Designing a small helical binder for a bacterial 8-oxo-dGTP diphosphatase

Our target was a bacterial 8-oxo-dGTP diphosphatase, a type of enzyme that clears an oxidized nucleotide before it can be built into DNA. The site consisted mostly of loops, with exposed aromatic side chains, flanked by short pieces of strand and a highly charged stretch of helix.

The target's sequence was: MKENVIIIDPAKSNKSFKACYVGCLVLTAQDKILLQQRPQYFTTYPGYVCEFGGKIEQGEQPIDALGRELKEELGAQVNAEDVVSFGAITEPMSKYSELIYTFFWHDKFATITGCYEGMASYFNNAAQILKLPNITDGLRWLLSQCQSQDLIK

The starting binder, 64 residues long, was: MPNLRKRGISRAEVIALVREQFAIKIRKLRRLLRDGGSDPEDIRHQREKIDFFIEQNRDYLLAR

Every structure and effect on binding here was computed, so take each as a plausible guess and none as a measurement.

At the start, the binder's N-terminal loop lay along the target segment from A110 to Y122. Its first helix faced the target's charged helix and Y116. Its second helix covered the target loop from P39 to T44, with binder F52 nestled between that loop and target residues E117 to M119. Each new design was made by mutating the best one so far, which I'll call the template, and was judged against it.

1. We began with K25F+E48Y+F53A+Q56V, and the modelled interface deteriorated sharply. In the template, binder K25 and F53 both rested against target Y116, while binder E48 hydrogen-bonded to target T43 and binder Q56 only grazed target M119. The mutant could not be placed reliably on the target, so there were no new contacts to read. Disturbing both patches at once may have been too much, and the template stayed.

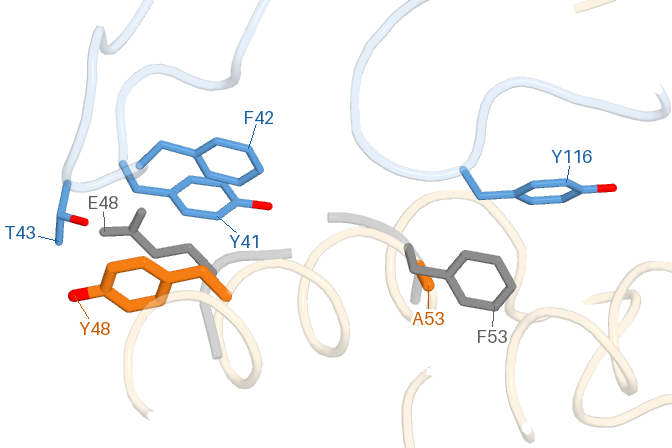
E48Y+F53A near target Y41, F42, T43 and Y116, with old side chains in gray, new ones in orange and target residues in blue. Throughout, dashed lines are the polar contacts of just the one model drawn; the text follows the consensus of the predictions, so the two can differ.

2. M1L+P2G+R31L+E48S brought a large predicted loss. Binder M1 and P2 had covered target I112 to C115, binder R31 had formed a salt bridge with target E57, and binder E48 had reached target T43. Glycine loosens a loop, leucine cannot pair with a charge, and serine is much shorter than glutamate. Any of these could have mattered, but no dependable binding arrangement emerged, and the design was dropped.

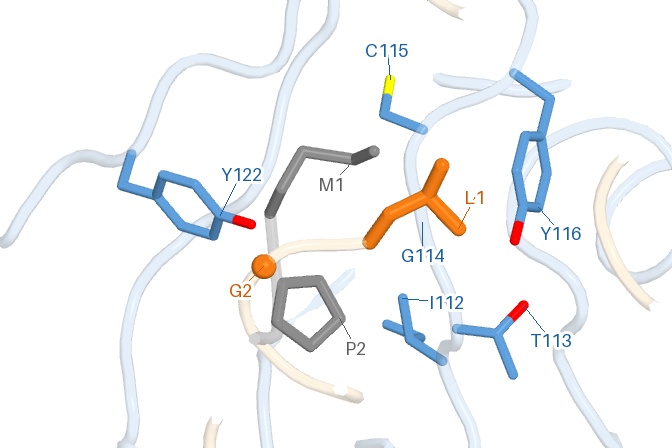
M1L+P2G, with the variant laid onto the earlier design's pose, beside target I112 to Y116 and Y122.

3. With E41F alone, the modelled interface was essentially unchanged. This glutamate on the binder's second helix had only brushed target T43 and T44, and the phenylalanine settled against both. So added contact did not automatically pay, perhaps because small, partly polar threonines offer a ring little shelter. The template kept E41.

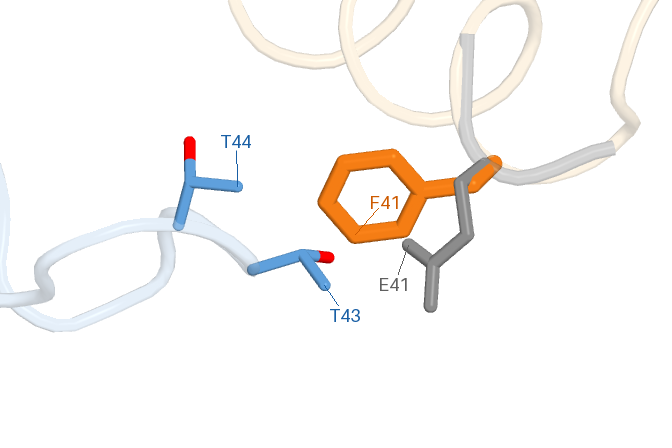
E41F beside target T43 and T44.

4. Next came R7F+K25F+D42E+F52M, a predicted loss. Binder F25 still touched target Y116, though without lysine's hydrogen bond to its backbone. The other new side chains made no lasting contact, which cost the hydrogen bond to target A110, the salt bridge to target K55 and all the packing around binder position 52. The binder shifted, and its M1 came away too. I suspect flexible methionine was a poor substitute for a flat ring, but this design could not isolate that. Nothing was carried forward.

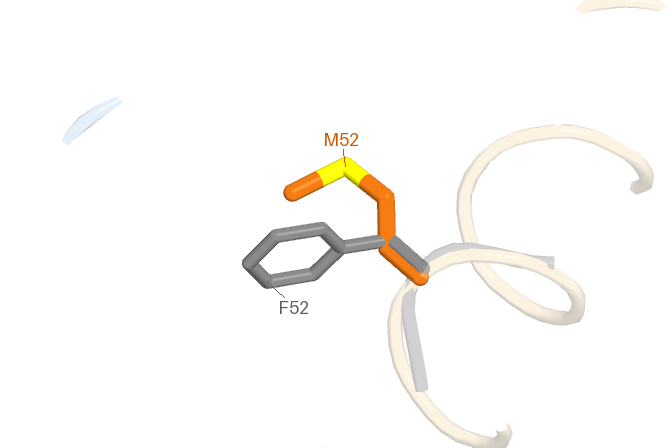
F52M, with the old binder laid onto the new pose and no target residue near enough to be drawn.

5. With I9L+I24M, the modelled interface improved. Binder position 9, in the N-terminal loop, had no stable target contact before or after. On the first helix, I24 had leaned on target E72, whereas M24 found no steady partner here, and neighbouring K25 gained a hydrogen bond to that glutamate's backbone. Removing a branched side chain may have let the helix settle, though the contacts did not say which mutation helped. This became the template.

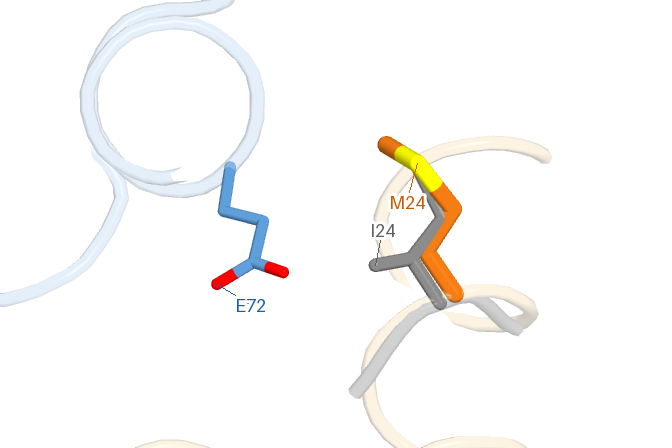
I24M beside target E72.

6. R44Q made no appreciable difference to the prediction. On the binder's second helix, arginine had lain against target T43, which the shorter glutamine scarcely reached. Elsewhere, binder K28 picked up a salt bridge with target E57. Either these changes cancelled or neither mattered much, and R44 remained.

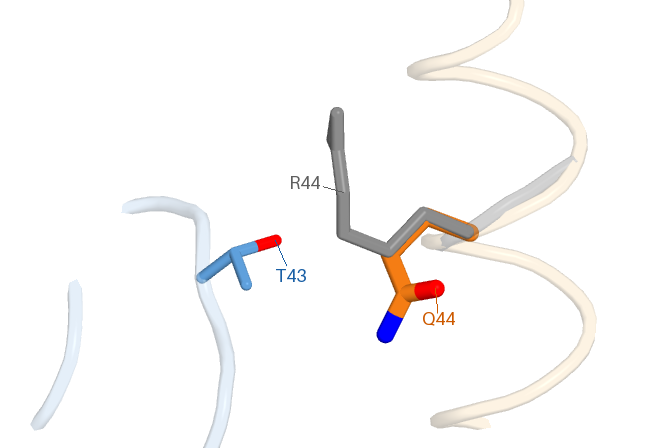
R44Q beside target T43.

7. The combination K25N+R44L+K49R+F52H produced a large predicted loss. In the template, binder K25 had bonded to the backbone of target E72, binder R44 had touched target T43, and binder K49 and F52 had converged on target E117. The mutant's position was too uncertain to interpret. A shorter side chain at 25 and a more polar ring at 52 were plausible culprits, and the template stood.

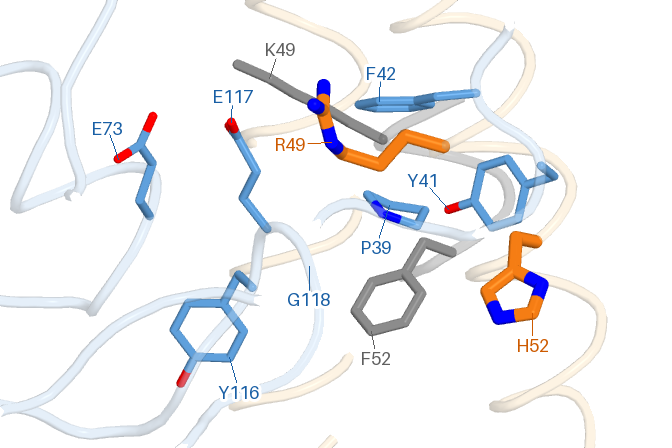
F52H+K49R among target residues including P39, F42, Y116 and E117.

8. After L4Q+Q21V+E48N+F52Y, the modelled interface deteriorated badly. Binder V21 still met target Y116, but valine could not supply glutamine's hydrogen bond to the backbone of target K71. Binder N48 left target F42 and T43 for Y41, and binder Y52 touched only target Y41 and E117. The whole binder moved, and its P2 and Q4 lost hold of target T113. Tyrosine's hydroxyl may not have fitted where phenylalanine did, although the lost hydrogen bonds offered an equally good explanation. The design was set aside.

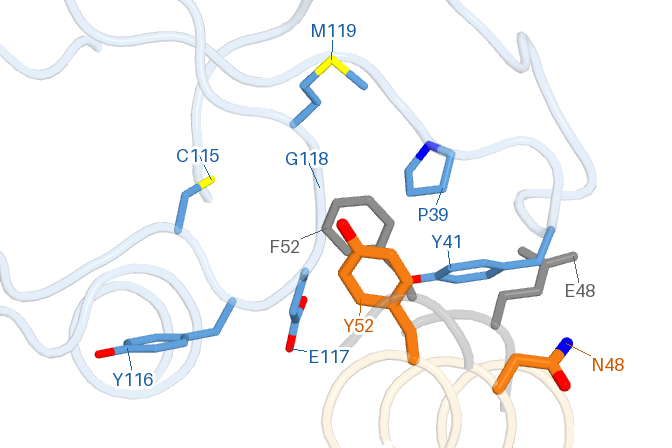
F52Y+E48N with target P39, Y41 and C115 to M119.

9. For M1E+L17A+K28A+D42N, the result was a predicted loss. Binder M1 had lain across target G114, C115 and A120, whereas E1 touched only target Y122. Binder A17 gave up a faint contact with target T113. K28A removed salt bridges to target E69 and E72, and D42N removed the one to target K55. Losing charge pairs and loop packing together probably explained the result, and the template was retained.

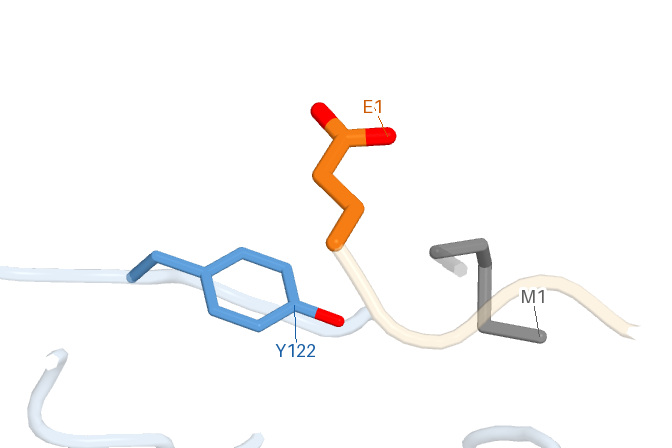
M1E near target Y122, with the old binder laid onto the new pose.

10. The single mutation K49M gave a predicted gain. This lysine on the binder's second helix had both lain against target E117 and paired with its charge. Methionine surrendered the salt bridge, kept the packing and reached target F42 as well. Exposed salt bridges compete with water, so nonpolar contact with an aromatic ring may have been the better bargain. M49 entered the template.

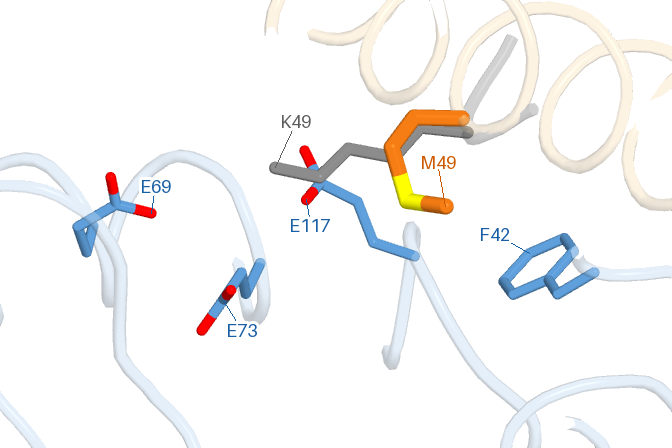
K49M with target F42, E69, E73 and E117.

11. P2I+L4V+L17M+R44K made the modelled interface deteriorate steeply. The binder's N-terminal loop rearranged: position 2 moved from target I112 and T113 to Y116, and position 4 from target T113 to I112, G114 and Y122. Meanwhile, binder R7 lost its hydrogen bonds to the target backbone. Binder M17 still touched target T113, and binder K44 still touched target T43, though without arginine's hydrogen bond. The new greasy contacts apparently did not repay the lost polar ones, and none of these mutations was kept.

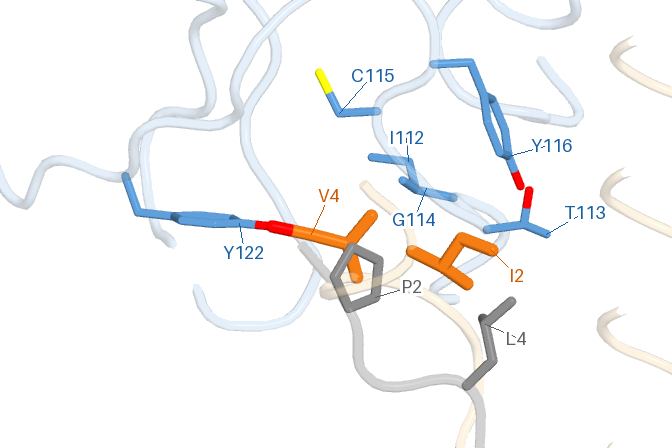
P2I+L4V near target I112 to Y116 and Y122, with the old binder laid onto the new pose.

12. Then came N3T+L4Q+R5H+M49K, and the modelled interface improved. Binder positions 3 and 5, previously unengaged, now both met target Y116. Binder Q4 only skimmed the surface, but K6 gained a hydrogen bond to the backbone of target A110 and paired backbone to backbone with target T113, while binder M1 and P2 lost some packing. Position 49 reverted to lysine, trading target F42 for the salt bridge with E117. Since methionine had been preferred there in isolation, the reseated loop was the likelier source of the gain. All four mutations went into the template.

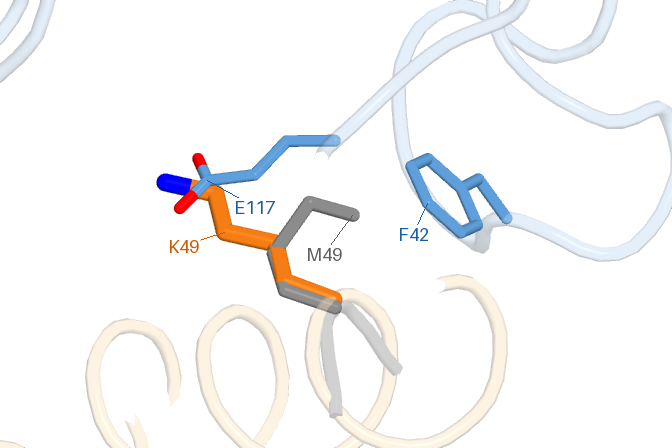
M49K beside target F42 and E117.

13. F52N, on its own, led to a predicted loss. The binder's phenylalanine had been surrounded by target P39, F42 and Y116 to M119. Asparagine kept contact with target F42 and made hydrogen bonds to Y41 and the backbone of G118, but the remaining packing disappeared. Binder K25 also lost its hold on target E72 and E117. Here we had direct evidence on position 52, where new hydrogen bonds seemed unable to replace a well-enclosed ring. F52 stayed.

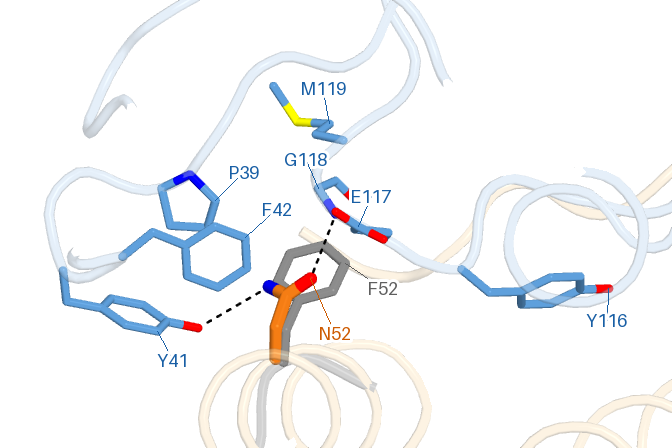
F52N among target P39, Y41, F42 and Y116 to M119.

14. At the neighbouring position, F53L yielded a predicted gain. Leucine rested on target Y116 as phenylalanine had, and the visible changes were in the binder's N-terminal loop. Its T3 and H5 left target Y116, its M1 reached target M119, and its Q4 bonded to the backbone of target C115 through both main chain and side chain. The smaller leucine may have made room for that arrangement. This design became the template.

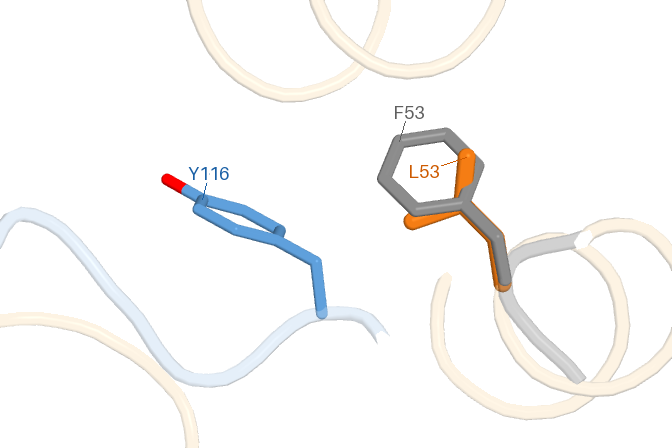
F53L beside target Y116.

15. K28F+D51R resulted in a large predicted loss. Binder K28 had formed salt bridges with target E57 and E72, despite the nearby positive charge of target R68. Phenylalanine removed that repulsion but also the bridges, and hardly reached E57. Binder R51 made fuller contact with target Y41 than aspartate had, while binder M1, Q4 and K25 each lost contacts. A ring was probably a poor match for this acidic patch, although D51R could have contributed. The template stood.

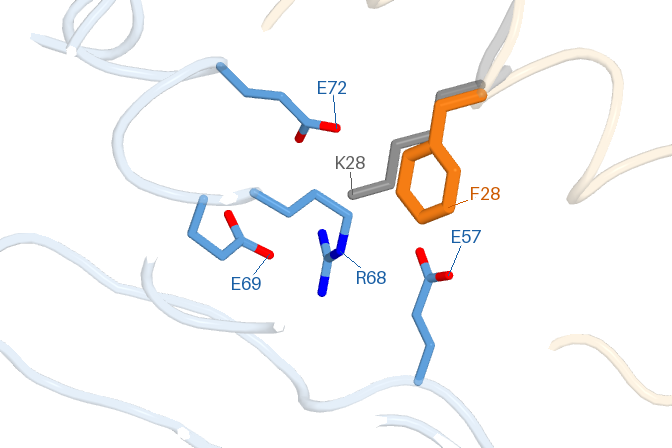
K28F with target E57, R68, E69 and E72.

16. With L53Y, the modelled interface deteriorated greatly. Tyrosine still lay against target Y116, and binder K25 and E48 even gained some packing. But binder M1 left target M119, and binder Q4 lost side-chain hydrogen bonds to the backbone of target C115 and G118. Taken with F53L, this suggested that an aromatic ring here interfered with the seating of the N-terminal loop. L53 was kept.

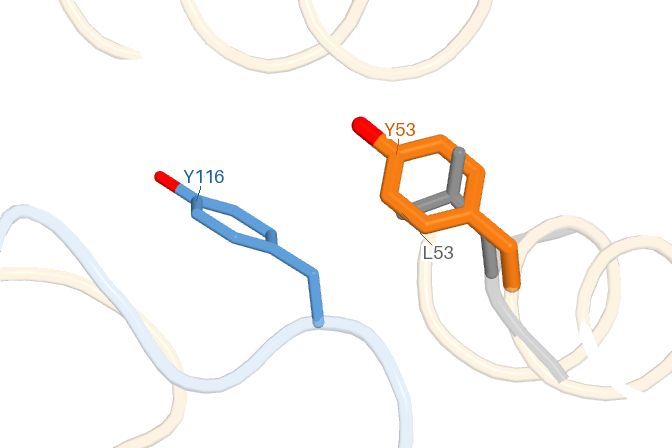
L53Y beside target Y116.

The best design overall was therefore number 14, which carried N3T+L4Q+R5H+I9L+I24M+F53L. It showed a large predicted gain over the start, and its interface was modelled with confidence.

Its sequence was: MPTQHKRGLSRAEVIALVREQFAMKIRKLRRLLRDGGSDPEDIRHQREKIDFLIEQNRDYLLAR

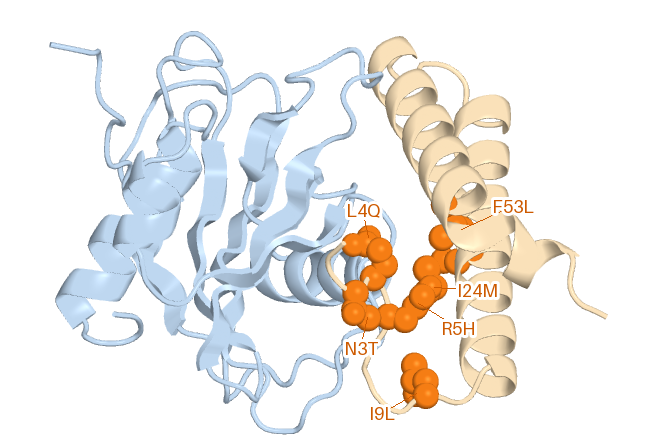
The whole final complex, with the target in pale blue, the binder in pale orange and side chains that differ from the start as orange spheres.

So what did this target want? On the binder's second helix, the predictions favored phenylalanine at 52, enclosed by target P39, F42 and Y116 to M119, and a compact leucine at 53 against target Y116. At 49, methionine was preferred when tested alone, although the best design had lysine. In the N-terminal loop, the predictions favored an arrangement in which binder Q4 and K6 hydrogen-bonded along the target's backbone.

Around that centre, the favored designs kept polar partners: binder Q21 and K25 for the backbone of target K71 and E72, positive K28 and R31 for the target's glutamates, negative D42 for target K55, and E48 for target T43. These were only mutated in groups, so their individual worth remained uncertain, while the single changes at binder positions 41 and 44 mattered little. The predictions argued against a small polar residue at 52, an aromatic ring at 53 and, more tentatively, combinations that stripped away charge pairs or pulled the loop off the target's backbone.